# A helical minibinder for a yeast 2'-phosphotransferase

A lone glutamate stands among the lysines and arginines of this site on a 2'-phosphotransferase from Saccharomycetales. Near it, a proline, a leucine, an isoleucine and a methionine supply nonpolar surface. The binder is a 64-residue miniprotein with two helices and an acidic tail. Every complex described here is modeled, and every binding outcome is a prediction rather than a measurement.

Target sequence: MSEKRDIQISKALSYLLRHGAAKEKLPMDEQGYVKLSTILSNNRIKTHRATKQDIERIVETNNKKRFTLISRDDGIYICANQGHSLKTINNDNLQKLEPKDFPSQLIHGTTLPKLKLILESGGLSKMNRNHIHFTSNLTNDDANGVVTGIRYNSNILIYLDITKLQNQDEIQFYKSLNDVYLTPGDSNGVLSKEFFFKIVDRKTGQSVI

Starting binder: EAEEELEKLIEPFNEFAKFLKKLIKKAKDPKDKKILKKISKTFLKKALKFIQEVEDEIEEEEFE

Modelled complex:
Amino acid sequence: MSEKRDIQISKALSYLLRHGAAKEKLPMDEQGYVKLSTILSNNRIKTHRATKQDIERIVETNNKKRFTLISRDDGIYICANQGHSLKTINNDNLQKLEPKDFPSQLIHGTTLPKLKLILESGGLSKMNRNHIHFTSNLTNDDANGVVTGIRYNSNILIYLDITKLQNQDEIQFYKSLNDVYLTPGDSNGVLSKEFFFKIVDRKTGQSVI
Amino acid sequence: EAEEELEKLIEPFNEFAKFLKKLIKKAKDPKDKKILKKISKTFLKKALKFIQEVEDEIEEEEFE
């Protein structure tokens, strides 16, 4: 099987499950699940002649673990694990974090030009997405050096103040099925920079500020 | 390549944000200062939203 073909199928899956379900008229539940047979008959997937086995392989081998398959009474369903912009998706698939469940660190990846705008704006915003994304561990990546929950070209790391997050109740965090940490932010969709602990260059470990 | 274009797109936003910050600092009239702060906040919100939209399109193109 071609690796290039699998990448193309994965891109189509990601579009459909994160962003395009309403436009493509795919029946999707509130947790973001779509029946696999419906996915396989969608033109974006059919153009690659994708089979159920192709989808199962892609889900299992995806280095960022972008998708989850579940069995239901009437068949197999698939969802994206994070990155949704669809307003109908709720938090029910996500593990709500209690203060005791917080990891030792929460890290957001960005770039230096974007960091300047983030700081001037007052914090991190979910913008068009449902959540702001974080990881707990940079060293728990796969063999390709890919870290789930961080954009691939991130050279700046924002570490959050865990103690401060544990001692407040406005900013709720969740954990996804693929171990990405998520927050919708405050009532304005923002995680204030008052919750930033340190900001470092990813390669050197040196403080940026 | 698309990532390099995104960074070029962001730099003018940073220059304009810096310009607005200087105007706010120089403003003597509290009314003018309040207006400029509102403009700066609105600009930053819209700029970051636009950057996220571009990042989302790049991610869909470079799904590796």

Each round mutates the working design, meaning the best binder so far, and is judged against it. Mutated residues belong to the binder, and the partners they touch belong to the target.

## Round 1: Phe13 to Ile, Glu60 to Tyr

Phe13, in the first helix, rests against target Leu117. Glu60, in the second, hydrogen-bonds through its backbone to Lys11. The model predicts impaired binding for the pair.

Ile13 still meets Leu117 and Tyr60 lies against Lys11, but the binder shifts and its Glu59 loses salt bridges to Arg18 and Arg129. Either mutation could be responsible.

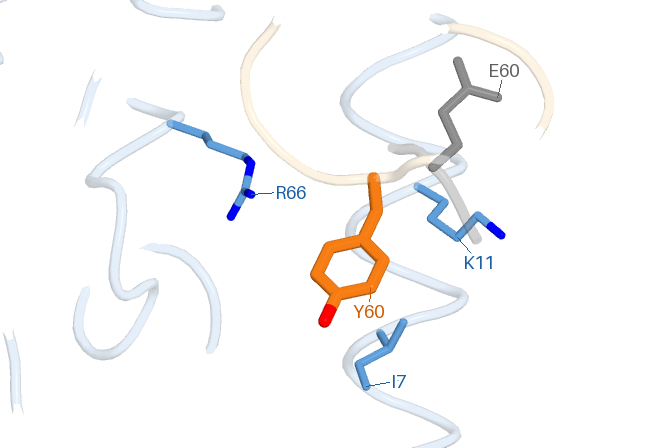
Glu60 to Tyr near target Ile7, Lys11 and Arg66, with the old binder laid onto the new pose, the old side chain gray, the new one orange and target residues blue. These views use one predicted model apiece and draw its polar contacts as dashes; the text goes by what most predictions agree on, which may be fewer bonds.

## Round 2: Gln52 to Leu, Glu60 to Arg

Gln52, in the second helix, touches target Met127 and hydrogen-bonds to the backbone of Lys126 and Asn128, while Glu60 bonds to Lys11. With these mutations, predicted binding weakens sharply.

The variant cannot be placed reliably. Leucine's side chain forms no hydrogen bonds, and arginine brings positive charge toward a basic surface, so both are plausible causes.

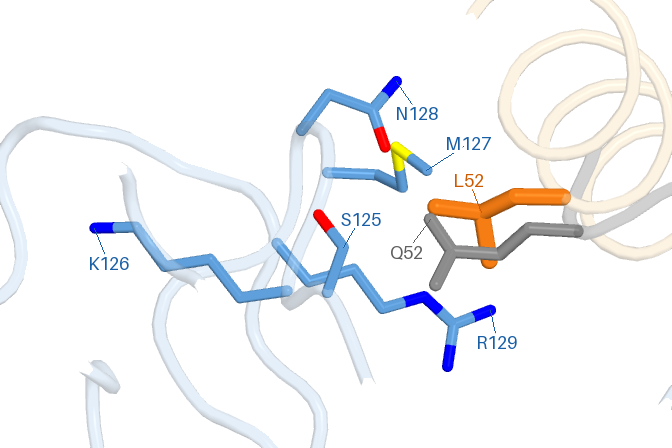
Gln52 to Leu beside target Ser125 through Arg129.

## Round 3: Glu3 to Lys, Glu61 to Gln

Glu3, near the binder's N-terminus, touches target Asn153, and Glu61 only grazes Lys11. Binding-wise, the variant is predicted to be about unchanged, and it is not adopted.

Both replacements keep those contacts, although binder Glu59 loses Arg18. Neither acid seems essential.

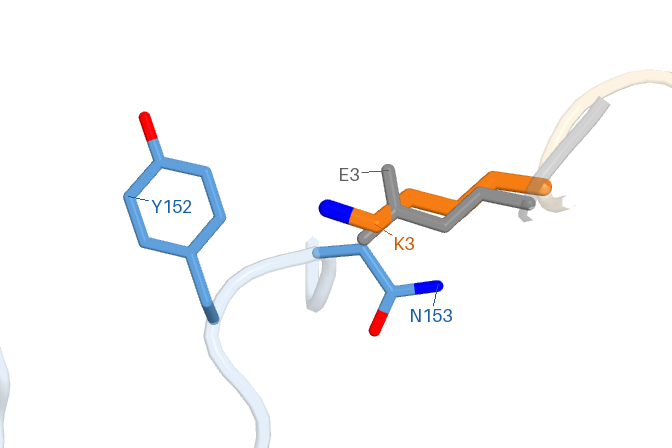
Glu3 to Lys beside target Tyr152 and Asn153.

## Round 4: Asn14 to Gln, Glu59 to Lys, Glu62 to Lys, Glu64 to Tyr

Asn14 hydrogen-bonds to the backbone of target Pro113 and lies against Lys116 and Leu117. Glu59 forms salt bridges with Arg18, Arg129 and Arg151. In the tail, Glu62 brushes Lys11 and Tyr152, and Glu64 touches Ile7. The predicted change in binding is a large decrease.

No dependable arrangement emerges. A lysine facing the arginines is the obvious suspect, though the other mutations may share the blame.

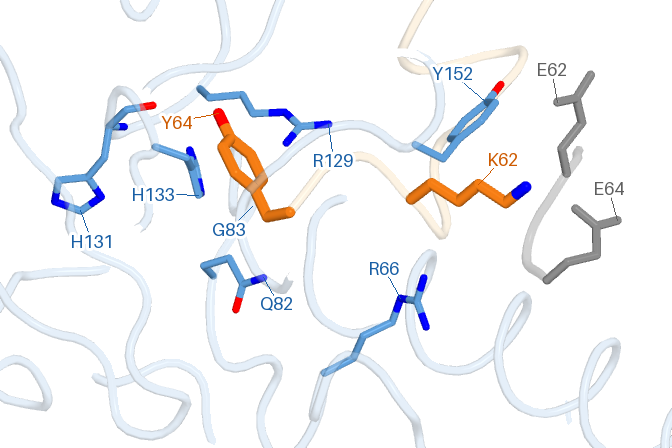
Glu64 to Tyr and Glu62 to Lys, with the variant laid onto the earlier pose, near target residues including Arg66, Arg129 and Tyr152.

## Round 5: Ile51 to Leu, Glu60 to Arg

Ile51, in the second helix, leans on target Lys114, and Glu60 has its backbone bond to Lys11. The model returns impaired binding.

The binder's position is uncertain. Both variants carrying Arg60 fare poorly, which suggests charge repulsion, but neither tests it alone.

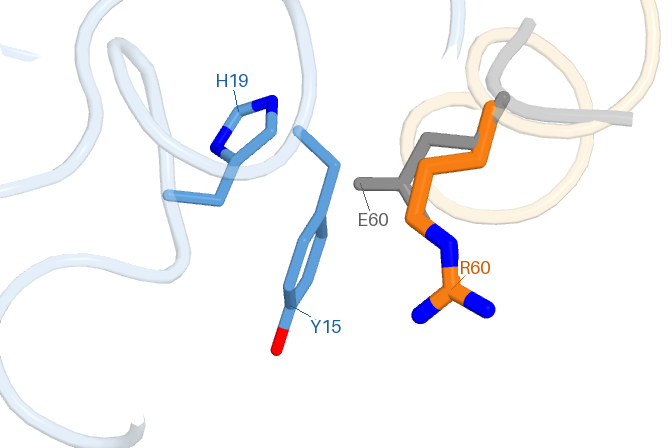
Glu60 to Arg near target Tyr15 and His19.

## Round 6: Glu3 to Ser, Phe63 to Glu

Glu3 touches target Asn153, while Phe63 in the tail lies against Lys11, Ser14 and Arg66. With both replaced, predicted binding holds roughly steady, and the working design stays.

Ser3 keeps Asn153, and Glu63 forms a salt bridge with Arg66, perhaps offsetting the lost ring. Binder Glu59 loses Arg18 and Arg129 here too, so that loss alone probably does not explain round 1.

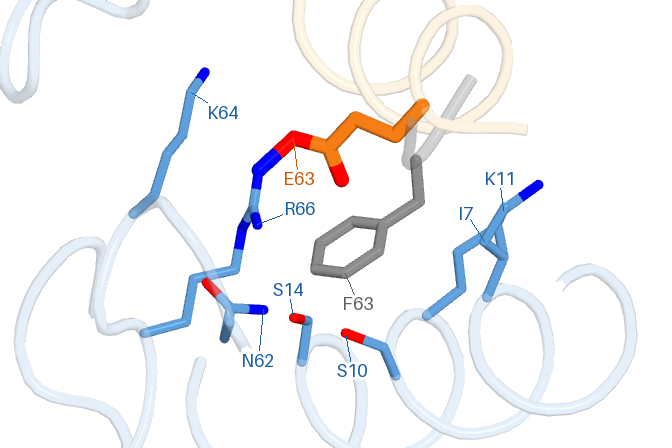
Phe63 to Glu among target residues including Lys11, Ser14 and Arg66.

## Round 7: Glu55 to Asp, Glu59 to Gln

Glu55, in the second helix, forms a salt bridge with target Lys114 and a backbone hydrogen bond with Arg151. Glu59 faces the arginine cluster. In predicted binding, this variant is impaired.

The model finds no trustworthy placement. Shortening one acid and neutralizing the other probably loosens the hold on these basic residues.

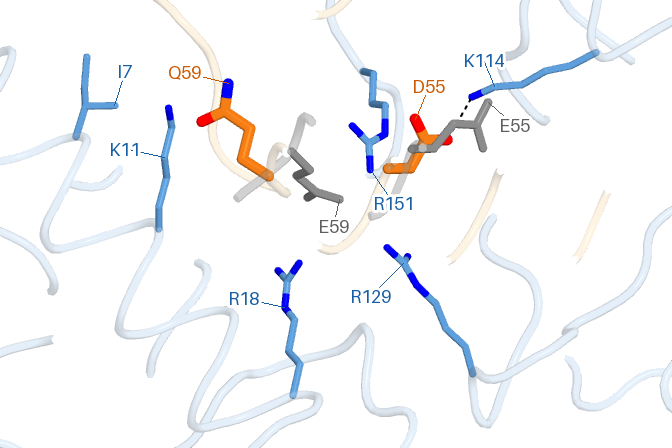
Glu55 to Asp and Glu59 to Gln near target residues including Arg18, Lys114, Arg129 and Arg151.

## Round 8: Leu48 to Gln, Asp56 to Trp

On the second helix, Leu48 nestles against target Leu117, Ile118 and Met127, and Asp56 pairs with Arg129. The computed effect on binding is a large decrease.

The complex is too uncertain to show new contacts. Each mutation looks mismatched: a polar amide faces a nonpolar patch, and a bulky ring replaces a charge partner.

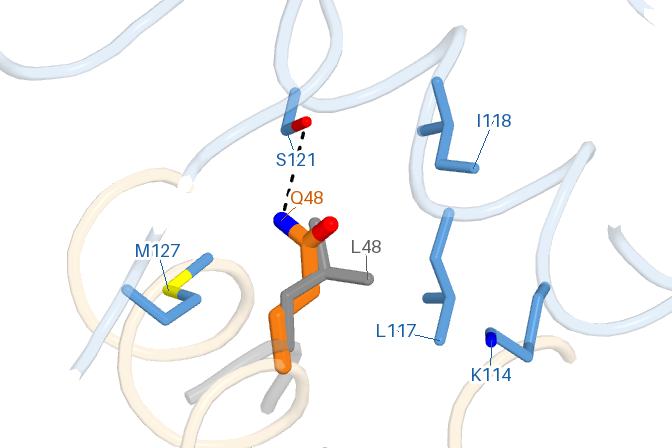
Leu48 to Gln among target Lys114, Leu117, Ile118, Ser121 and Met127.

## Round 9: Gln52 to Arg, Glu55 to Ile

Gln52 bonds to the target backbone around Met127, and Glu55 engages Lys114 and Arg151. The model predicts severely impaired binding.

Again the binder has no reliable position. Adding a positive charge while removing a nearby negative one likely suits this basic surface poorly.

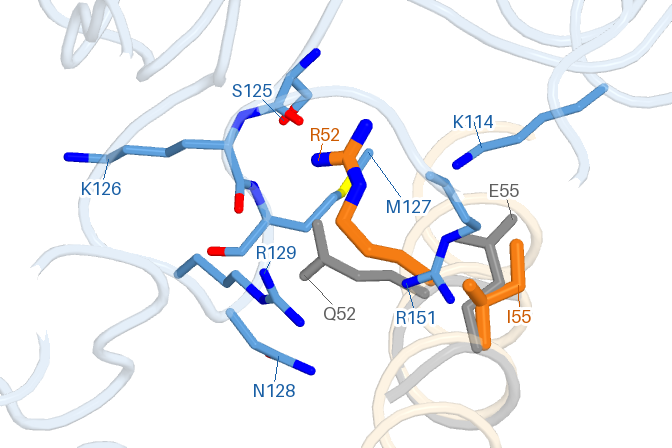
Gln52 to Arg and Glu55 to Ile, with the variant laid onto the earlier pose, near target Lys114, Ser125 through Arg129, and Arg151.

## Round 10: Lys45 to Gln, Asp56 to Gln

Lys45, in the second helix, just reaches target Met127, and Asp56 has its salt bridge to Arg129. With glutamine at both positions, binding is expected to weaken.

Gln45 remains marginal, Gln56 hydrogen-bonds to His19, and binder Glu3 gains a salt bridge with Arg151. These gains apparently fail to replace the Asp56 ion pair, which round 8 also removes.

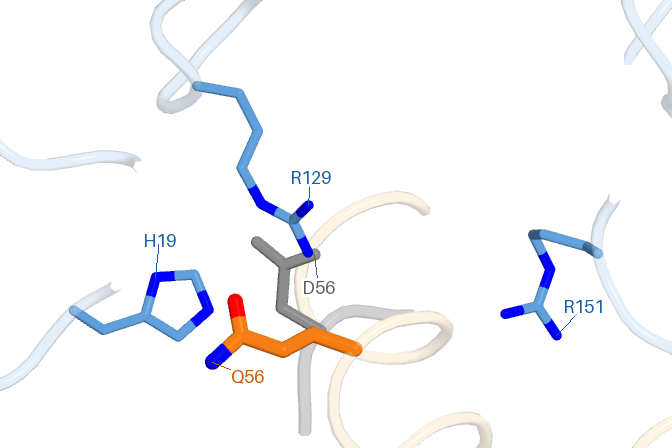
Asp56 to Gln near target His19, Arg129 and Arg151.

## Round 11: Asn14 to Ala, Gln52 to Arg

Asn14 and Gln52 both hydrogen-bond to the target's backbone, at Pro113 and around Met127 respectively. Binding-wise, the modeled variant is impaired.

Ala14 retains only Lys116. Arg52 still touches Met127 but sits close to Lys114 and Arg129, where like charges probably repel. Binder Leu44 gains Leu117, while Leu48, Lys49 and Glu59 lose contact with Met127, Asn128 and Arg18, respectively.

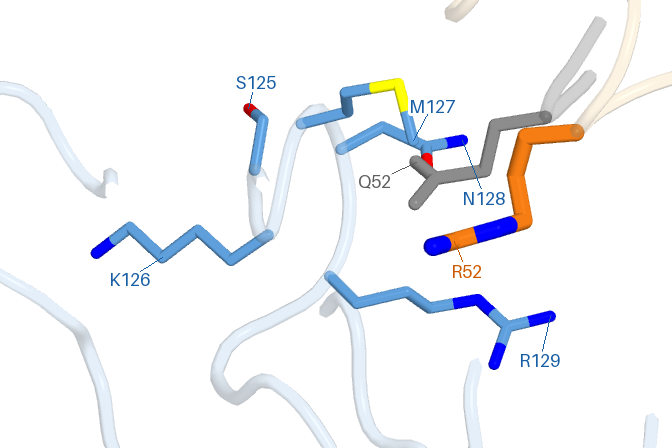
Gln52 to Arg beside target Ser125 through Arg129.

## Round 12: Ser40 to Lys, Thr42 to Asn

Ser40 and Thr42 lie in the second helix, neither in sustained contact with the target. The predicted change in binding is an increase, and the variant becomes the working design.

Lys40 reaches Glu120, the site's lone acid, and forms a salt bridge, while Asn42 stays out of contact. The new ion pair is the likelier cause, although Lys40 is not tested alone.

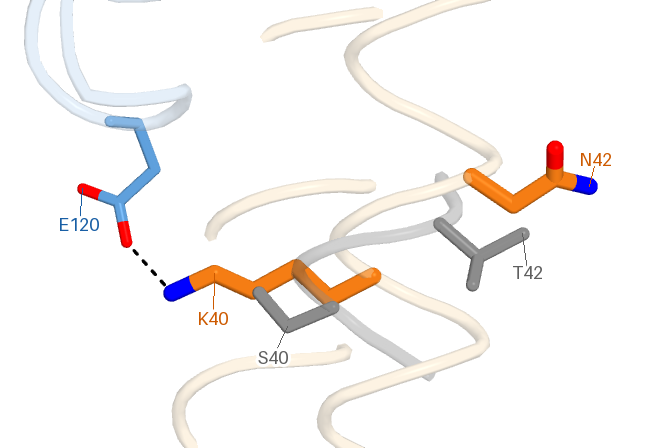
Ser40 to Lys and Thr42 to Asn, with target Glu120.

## Round 13: Asn14 to Ala, Ile35 to Lys

Asn14 still bonds to target Pro113 and touches Lys116 and Leu117. Ile35, in the second helix, has no regular partner. The model predicts impaired binding.

Lys35 finds no partner either, and Ala14 again keeps only Lys116. Binder Leu48 loses Ile118, while Leu44 gains Leu117 and Glu62 pairs with Lys64 and Arg66. Every variant replacing Asn14 fares worse, suggesting that both its amide and its length matter.

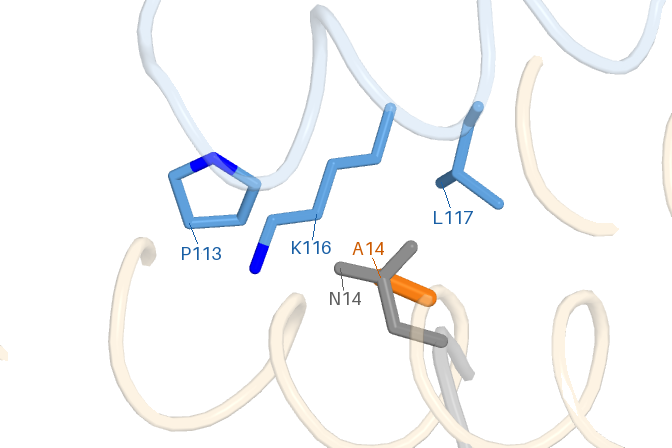
Asn14 to Ala beside target Pro113, Lys116 and Leu117.

## Round 14: Glu3 to Trp, Glu62 to Gly

Glu3 touches target Asn153, and Glu62 has no persistent contact in the working design. With these mutations, predicted binding improves, and both are carried forward.

Trp3 lies against Arg151 as well as Asn153, and Gly62 skims Lys11. Binder Glu60 and Phe63 let go of Lys11, and Phe63 also leaves Ser10. The broad indole may add useful surface, or glycine may relax the tail.

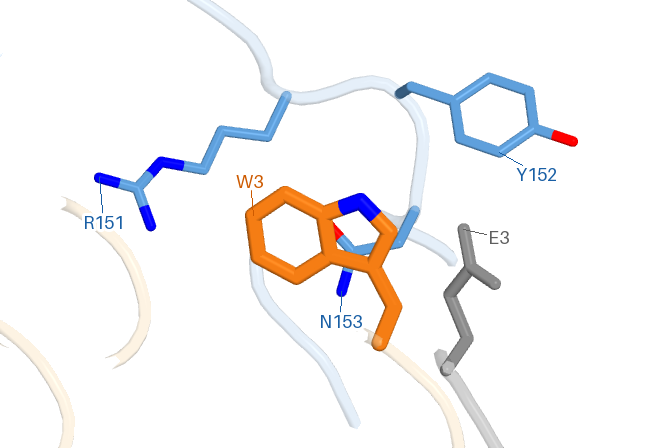
Glu3 to Trp beside target Arg151, Tyr152 and Asn153.

## Round 15: Glu7 to Met, Ile10 to Met, Gln52 to Asn, Glu64 to Asn

In the first helix, Glu7 touches target Thr111 and Pro113, and Ile10 touches Pro113. Gln52 meets Met127 and bonds to the Asn128 backbone, while Glu64 now pairs with Lys11. Binding-wise, the variant is predicted to be improved, and it becomes the working design.

Both methionines rest on Pro113, with Met10 also reaching Lys114. Asn52 hydrogen-bonds to Lys114, and Asn64 lies against Tyr152 with a backbone hydrogen bond. Binder Leu48 loses Met127 and Lys49 loses Asn128. A closer fit around Pro113 and Lys114 may explain the gain, but no single mutation can be credited.

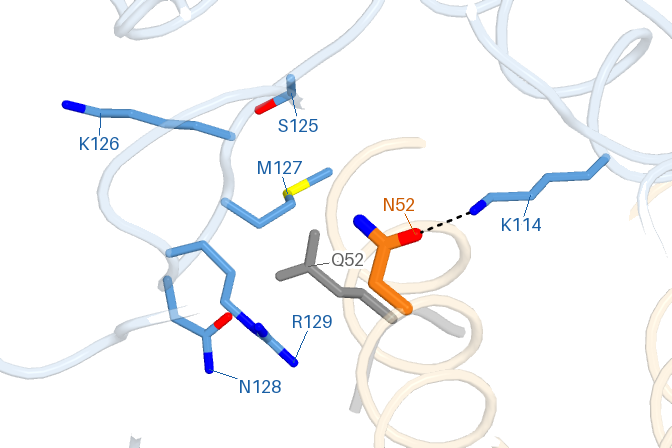
Gln52 to Asn near target Lys114 and Ser125 through Arg129.

## The resulting design

The best design combines the mutations of rounds 12, 14 and 15. Its predicted binding is far better than the starting binder's, and its interface is modeled with confidence.

Final binder: EAWEELMKLMEPFNEFAKFLKKLIKKAKDPKDKKILKKIKKNFLKKALKFINEVEDEIEEEGFN

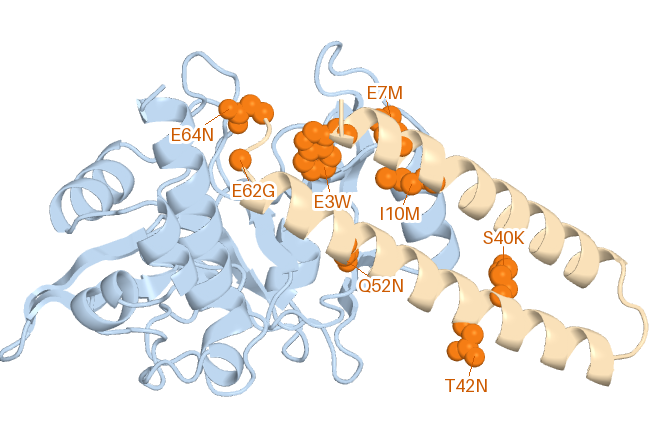
The whole final complex, with the target pale blue, the binder pale orange and side chains that differ from the start as orange spheres.

## What this target wants

The predictions favor nonpolar side chains along the target helix that carries Pro113 through Ser121. Binder Met7 and Met10 cover Pro113, Phe13 and Leu48 meet Leu117, Ile51 meets Lys114, and Leu44 lies against Glu120 and Ser121. Among them, Asn14 supplies a hydrogen bond to the Pro113 backbone.

They also favor charge matched locally. Binder Lys21 and Lys40 pair with target Glu120. The acids belong at the end of the second helix, where Glu55 engages Lys114 and Arg151, Asp56 engages Arg129 and Arg151, Glu59 engages Lys64 and Arg151, and Glu60 engages Arg18. Binder position 52 appears to suit a neutral amide. Position 3 and the tail are more permissive, with tryptophan at 3 in the best design.

Since mutations are always tested in groups, the cautions are inferences. The predictions argue against positive charge at binder positions 52, 59 and 60, against shortening or neutralizing the acids at 55, 56, 59 and 60, against making Leu48 polar, and against replacing Asn14.